A minibinder against a pyridoxamine 5'-phosphate oxidase N-terminal domain-containing protein

The surface that the binder covered was made mostly of strands and loops. The strands presented aromatic and aliphatic side chains, and the loops added a mix of greasy, polar and charged groups, along with exposed backbone.

The target sequence was: MKEELRARARAVIDGNLYMVLATVGPDGAPWASPVFYATEDGRDFYWMSSPEVTHSRNVAHEPRVSIVLHDSTAKVGTAAPLALYLSARAEELDGDGIPEALRVYPGDPSRGGRPPAPEAVRAPGKWRMYRARVTEYSVICPRDGGPCAEHGLDHEHRTTLEL

The starting binder, 82 residues long, was: SKKPSFDPPYLFENPKEIVEVLLELAREKGDEALLAAAKNLKKLVDADPESEEAEDLLMLIMSYVAGNPEKLERFAELVAER

Backbone model:
């Protein structure tokens, strides 16, 4: 069960090009943004964005973020889990963080991303590299949406997973 | 020849072309949700191709397309044909 869930979670990470990044602004308002990501270890997730867009400004204010990866290729009625939830800390990269990010981003060439020139992802370039470092993974508990005696709950819930 | 690219710089450098590809893909696949989204994207791009709203919608649409391997492959072919 847990090893099967880990394999499914890795497949969700490997099978997507975009993730939904949830950030929080100075007023506490939530913001959701799809970003094109790359990761080699499923722990550090990299993406490229302008530092002036809302989710980048939010990360600069509050580094705690939430991420959802959803397997949108699954047909309705397919067995769960179809989503992976990540708690992470995100930051804009500078200095030595940029070459480290570019070793991973944009991932395998088959994903269709183009590696940026390093000067394009630092001032005065338009773009920056970002990293979210995952602190917790979770999935929907593999229960059939009914009561879960194993976790003492009478409803659907998320359960943590170690990758 | 054109190489398809799904990363922000390529998509944001060619927004009018990408809109037309998305409209064609939606019609070809009979995908009414994609068609409606692509029409909304066209309005935003026509008004201001560099607006954050246009970029957000484009990324959302590409996330949807990328979630369907058949549609993603066809998107790439349509880009390459242009």
């Amino acid at each position: 069960m847990k090893e099967e869930l880990r394999a499914r979670a890795r497949a969700v990470i490997d099978g997507n090009l975009y993730m939904v990044l949830a950030t929080v602004g100075p007023d506490g308002a939530p913001w959701a943004s799809p970003v094109f990501y790359a990761t080699e270890d499923g722990r550090d997730f990299y993406w490229m964005s302008s530092p002036e867009v809302t989710h980048s400004r939010n990360v600069a204010h509050e580094p705690r973020v939430s991420i959802v990866l959803h397997d949108s290729t699954a047909k309705v009625g397919t067995a769960a889990p179809l989503a992976l939830y990540l708690s992470a800390r995100a930051e804009e990269l500078d200095g030595d963080g940029i070459p480290e990010a570019l070793r991973v981003y944009p991932g395998d060439p088959s994903r269709g991303g183009r590696p940026p020139a390093p000067e394009a992802v630092r001032a005065p370039g338009k773009w920056r590299m970002y990293r979210a470092r995952v602190t917790e993974y979770s999935v929907i508990c593999p229960r059939d949406g009914g009561p879960c005696a194993e976790h003492g709950l009478d409803h659907e819930h998320r359960t943590t997973l170690e990758l | 020849s054109k190489k398809p690219s799904f990363d922000p710089p390529y998509l944001f450098e060619n927004p009018k072309e990408i809109v037309e590809v998305l409209l064609e893909l939606a019609r070809e696949k009979g995908d009414e949700a994609l068609l409606a989204a692509a029409k909304n994207l066209k309005k935003l791009v026509d008004a201001d191709p560099e607006s954050e709203e246009a970029e957000d919608l484009l990324m959302l649409i590409m996330s949807y397309v990328a979630g369907n391997p058949e549609k993603l492959e066809r998107f790439a072919e349509l880009v390459a044909e242009r």

All structures and outcomes here came from computer prediction, and none was confirmed by experiment.

At the start, the binder's N-terminal loop and first helix lay against target Phe36, Met48, Trp127 and the loop from Gly112 to Arg114. Its fourth helix reached from target Val53 and Thr54, past Pro34, to Tyr18 and Leu17. Each mutant was made from the reference, meaning the best design so far, and compared with it. All mutations were in the binder.

The first mutant, Met62Tyr, was predicted to be very harmful. Methionine here, in the fourth helix, had rested against target Tyr18, and with tyrosine no reliable complex emerged. A rigid ring may not have fitted where a flexible chain did. The starting design remained the reference.

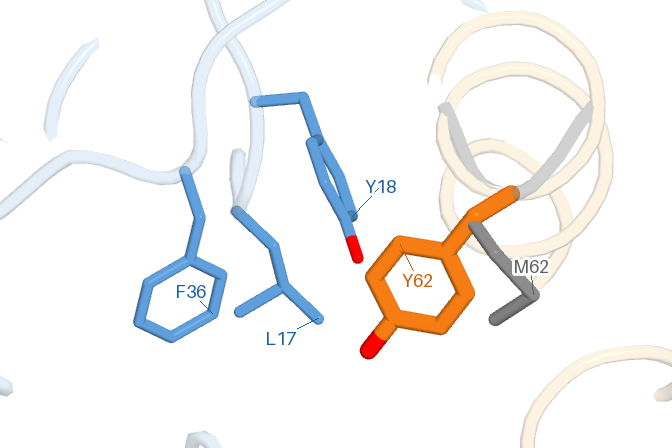
Met62Tyr laid onto the earlier design's pose near target Leu17, Tyr18 and Phe36, with the old side chain gray, the new one orange and target residues blue. Only one of the repeated predictions is pictured each time, with dashes for its possible hydrogen bonds; the discussion ignores those that don't recur across predictions.

Leu60Ala, in the same helix, was computed to be favorable and became the reference. Leucine had leaned on target Pro34, whereas alanine only grazed it. Less contact does not by itself explain a gain, though removing bulk may have let the helix settle more comfortably.

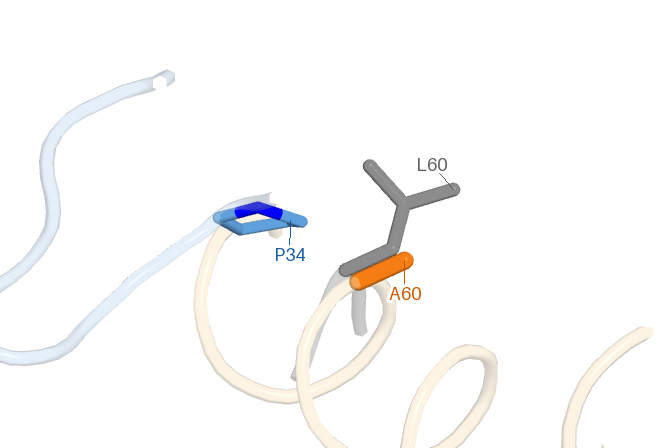
Leu60Ala beside target Pro34.

With Ala66Met, predicted affinity was far lower. Alanine, toward the end of the fourth helix, had nestled against target Leu17 and Tyr18, and the methionine mutant could not be placed on the target with confidence. Both side chains are hydrophobic, so size was the likelier problem.

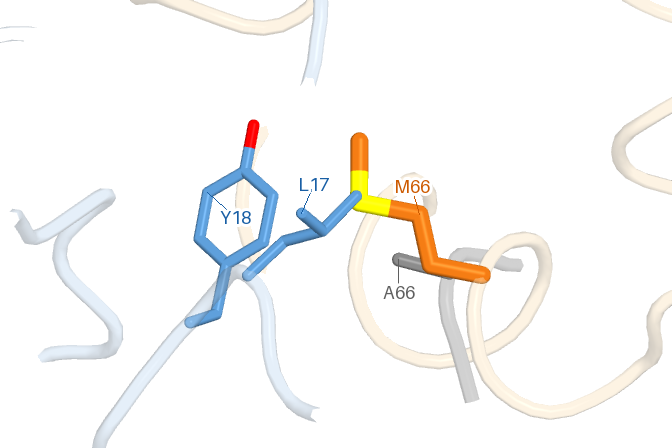
Ala66Met beside target Leu17 and Tyr18.

Ala66Glu was computed to be strongly unfavorable. It too gave no dependable binding arrangement. Glutamate brought both length and charge to a spot where a methyl group had met Leu17 and Tyr18, and the two substitutions together suggested a shortage of room. Alanine stayed.

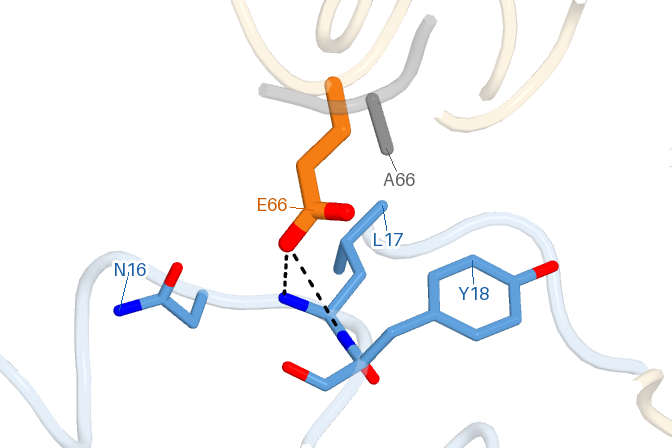
Ala66Glu near target Asn16, Leu17 and Tyr18.

In the first helix, Pro8Tyr was predicted to do great harm and was dropped. Proline had touched target Trp127, while tyrosine left the position of the binder uncertain. The ring may have been too large, or the backbone may have needed proline's constraint where the helix began.

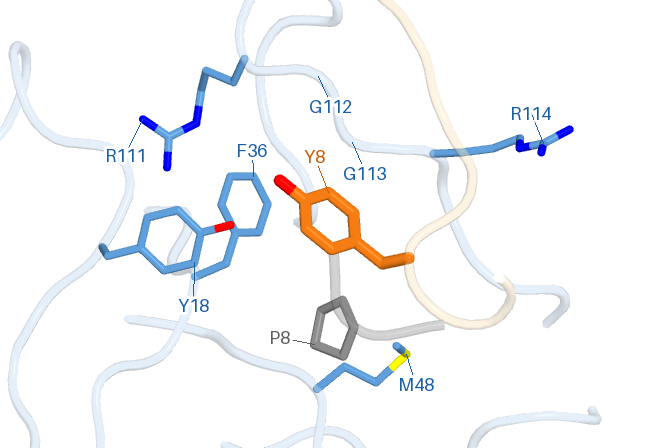
Pro8Tyr among target Tyr18, Phe36, Met48 and Arg111 through Arg114.

Predicted affinity was higher for Ser63Met, which became the reference. Serine, in the fourth helix, had contacted only target Tyr18. Methionine kept that contact and extended to Val20 and Pro34, and binder Met59 also gained Pro34, although binder Asp7 lost its packing against target Arg114. A long, flexible, nonpolar chain probably suited this hydrophobic patch better than a short hydroxyl-bearing one.

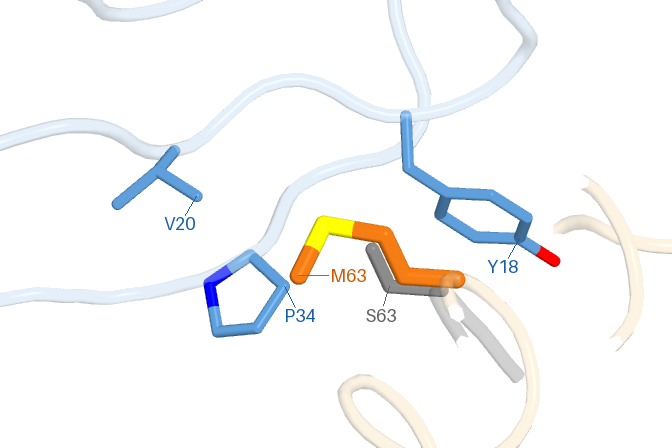
Ser63Met with target Tyr18, Val20 and Pro34.

Leu72Lys, in the fifth helix, was predicted to be helpful and was carried forward. Leucine had scarcely reached target Leu17, but lysine lay against it, and binder Asp7 picked up a contact with target Gly113. No salt bridge appeared. Lysine's long hydrocarbon stem can cover a hydrophobic neighbor while its charged tip stays in water, which may be what happened here.

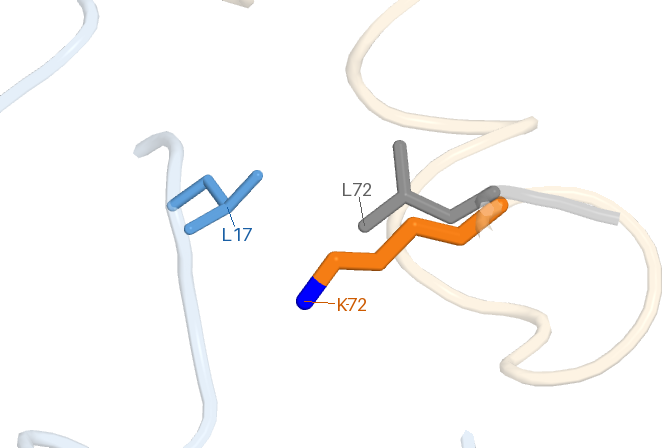
Leu72Lys beside target Leu17.

The computed effect of Ser5Val, in the N-terminal loop, was favorable, and the reference now included it. Serine had hydrogen-bonded to the backbone of target Gly112. Valine, with no hydroxyl, bonded to that backbone through its own main chain, and binder Pro4 came against target Gly113 and Arg114. Branched side chains favor an extended backbone, so valine may have helped align the two loops.

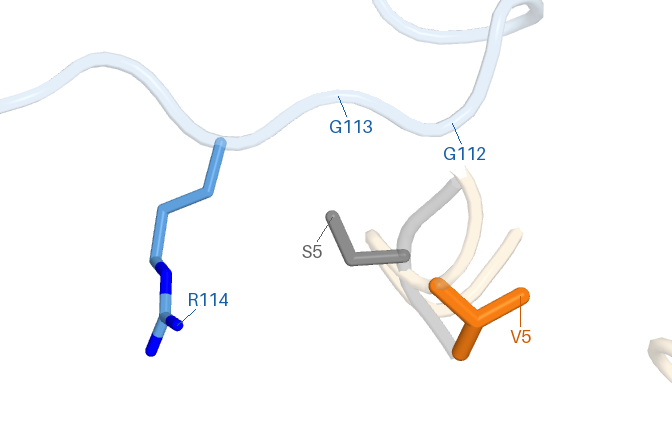
Ser5Val with target Gly112, Gly113 and Arg114.

Glu55Gln was predicted to be harmless but no real help, so the reference stood. Glutamate, in the fourth helix, had only brushed target Val53, and glutamine made no lasting contact. Contacts shifted around the binder's N-terminus with no clear net effect. The charge at this peripheral position seemed to matter little.

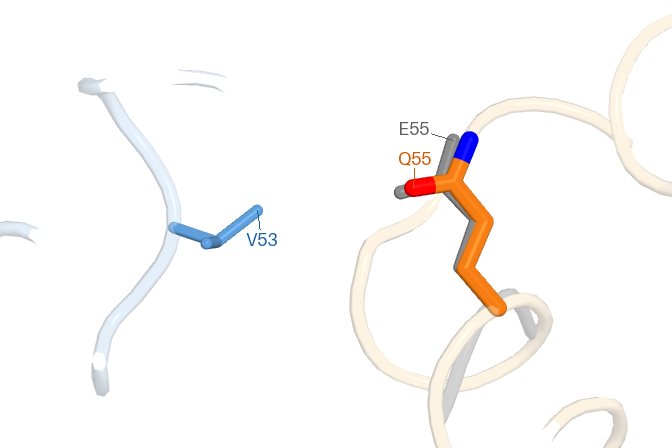
Glu55Gln near target Val53.

Met59Trp lowered predicted affinity sharply and was not kept. Methionine, in the fourth helix, had fitted against target Tyr18, Pro34 and Val35. Tryptophan retained Tyr18 and Pro34 but traded Val35 for Phe36. Binder Pro8 gained target Met48, while binder Pro9 lost Trp127 and binder Asp7 lost a hydrogen bond to target Tyr105. The bulky indole may have nudged the first helix out of its seat.

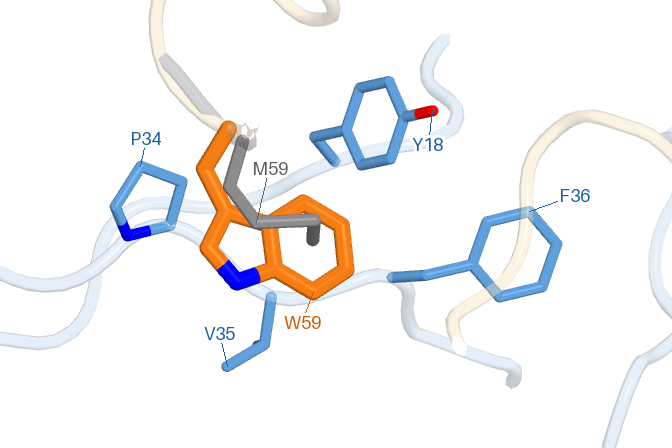
Met59Trp with target Tyr18, Pro34, Val35 and Phe36.

Phe12Ala, in the first helix, was computed to be unfavorable, and phenylalanine stayed. Both side chains touched target Trp127, but a methyl group presumably covered much less of the indole than an aromatic ring had. The bond from binder Asp7 to Tyr105 again disappeared, while Asp7 gained packing on target Arg114 and binder Pro8 on Phe36.

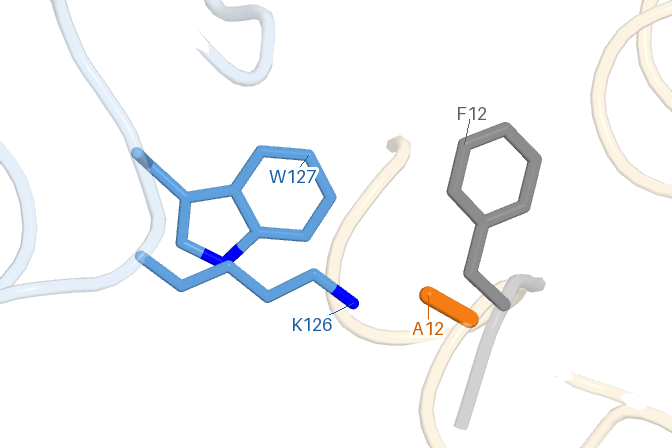
Phe12Ala near target Lys126 and Trp127.

For Gly67Gln, predicted affinity was essentially unchanged, and the mutation was left out. Glycine, at the end of the fourth helix, had made a main-chain hydrogen bond to target Ser72. Glutamine lay against Ser72 and hydrogen-bonded to it, to Asn16 and to the backbone of His70. Such bonds may only repay the cost of shedding water. The Asp7 bond to Tyr105 vanished here too, so its loss did not always signal harm.

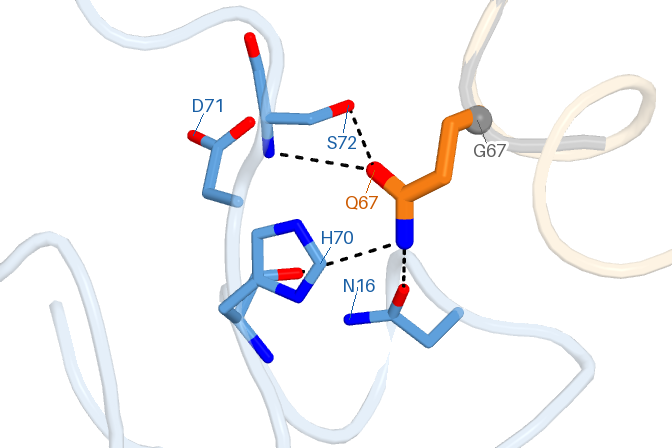
Gly67Gln with target Asn16, His70, Asp71 and Ser72.

Glu52Asp was predicted to be severely harmful and was discarded. Glutamate, early in the fourth helix, had lain along target Val53 and Thr54, hydrogen-bonding to both the side chain and the backbone of Thr54. Aspartate hardly touched either residue and lost those bonds, and the Asp7 bond to Tyr105 went as well. The charge was the same, so the missing methylene, and the reach it provided, was the likely cause.

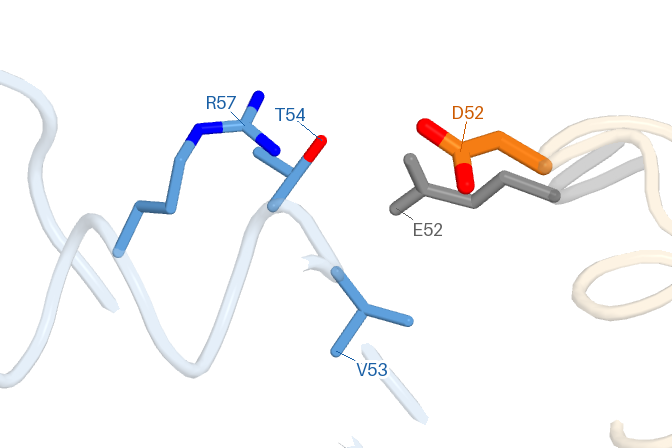
Glu52Asp near target Val53, Thr54 and Arg57.

Predicted affinity was lower with Phe12Trp, so the reference held. Tryptophan met target Trp127 just as phenylalanine had, and binder Asp7 again gave up Tyr105 while gaining packing on Arg114. These contacts did not clearly explain the loss. Taken with the alanine mutant, the result suggested that phenylalanine was about the size and shape this site preferred.

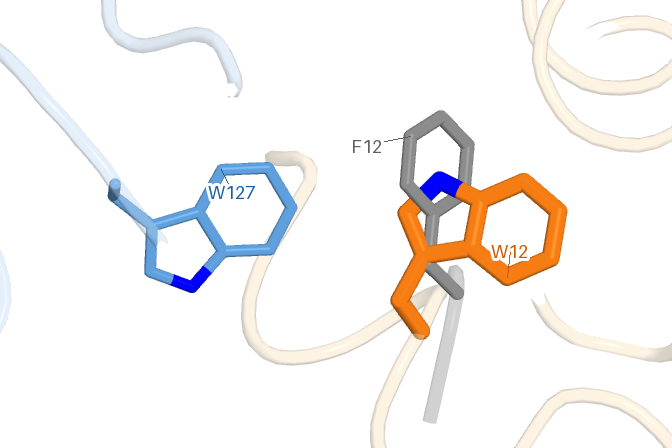
Phe12Trp beside target Trp127.

Ala66Glu, tried again on the current reference, was computed to be highly unfavorable. This time the complex could be interpreted. Glutamate touched target Leu17 and Tyr18, as alanine had, and added a hydrogen bond to the Leu17 backbone. However, binder Phe6 lost its packing against target Gly112, and binder Asp7 lost its bonds to Tyr105 and the Arg114 backbone, although binder Pro8 gained Phe36. Accommodating a longer side chain seemed to strain the interface elsewhere, and alanine was retained.

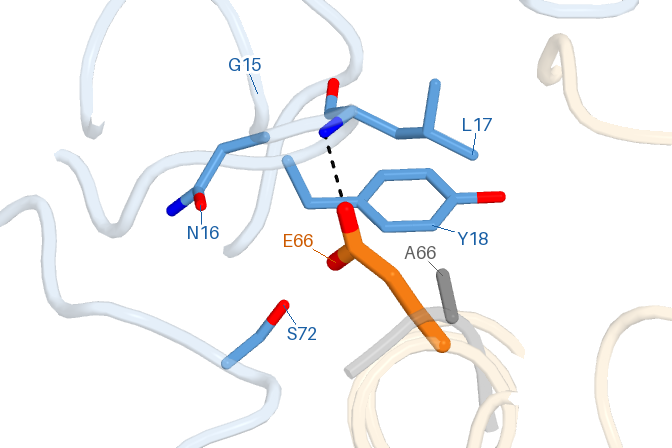
Ala66Glu with target Gly15, Asn16, Leu17, Tyr18 and Ser72.

Glu13Phe, in the first helix, was predicted to be very harmful and was set aside. Glutamate had formed a salt bridge with target Arg114, which phenylalanine cannot do, and the mutant had no convincing placement on the target. The charge pair probably helped anchor this helix, though the added bulk could also have contributed.

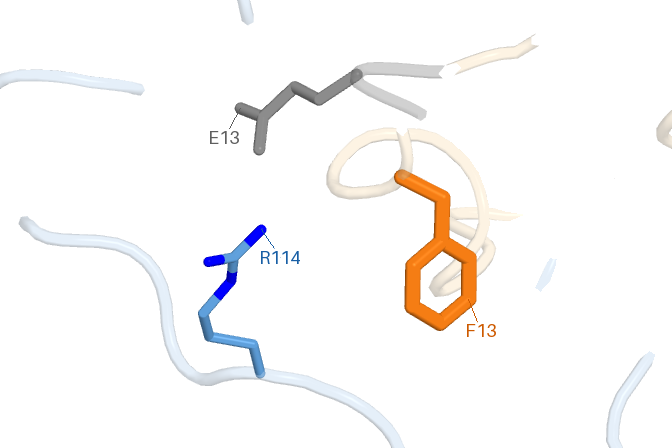
Glu13Phe laid onto the earlier design's pose near target Arg114.

Pro9Ile raised predicted affinity and became the reference. Proline, in the first helix, had contacted target Met48 and Trp127, and isoleucine kept both while reaching Arg114. Binder Phe6 gained packing on target Tyr18, and binder Asp7 gained packing on Arg114 and a main-chain bond to Gly112. In exchange, Asp7 let go of Phe36 and Tyr105, and binder Pro8 left Trp127. The larger branched side chain probably filled this hydrophobic site more fully.

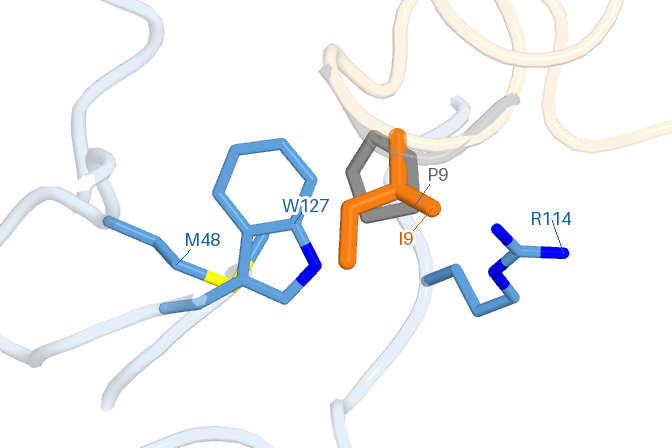
Pro9Ile with target Met48, Arg114 and Trp127.

That mutant was the best design overall. It carried Ser5Val/Pro9Ile/Leu60Ala/Ser63Met/Leu72Lys, its interface was modelled with confidence, and its predicted affinity was far higher than that of the starting binder.

The final sequence was: SKKPVFDPIYLFENPKEIVEVLLELAREKGDEALLAAAKNLKKLVDADPESEEAEDLLMAIMMYVAGNPEKKERFAELVAER

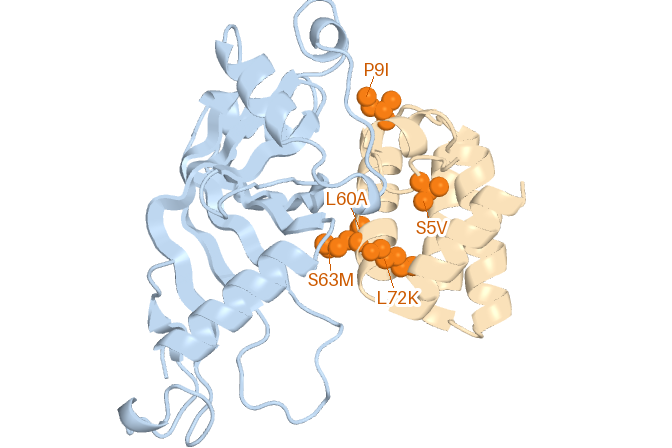
The whole final complex, with the target pale blue, the binder pale orange and the side chains that differ from the start as orange spheres.

Against this target, the predictions favored hydrophobic side chains of carefully matched size. Over target Tyr18, Val20, Pro34 and Val35, they favored flexible methionines at binder positions 59, 62 and 63, with a small alanine at 60. Beside target Leu17, they favored alanine at 66 and the long stem of lysine at 72. Around target Trp127, they preferred isoleucine at 9 and phenylalanine at 12, with proline kept at 8.

The polar anchors they favored were binder Glu52, long enough to reach target Thr54, and binder Glu13, paired with target Arg114. They also favored valine at 5, in a loop where binder Phe6 and Asp7 bonded to the target backbone from Gly112 to Arg114. Glutamine at 55 or 67 made little difference, even where it added hydrogen bonds. The changes the predictions argued against were large aromatic rings at 8, 59 and 62, longer side chains at 66, shrinking or enlarging Phe12, shortening Glu52, and trading the charge of Glu13 for a ring.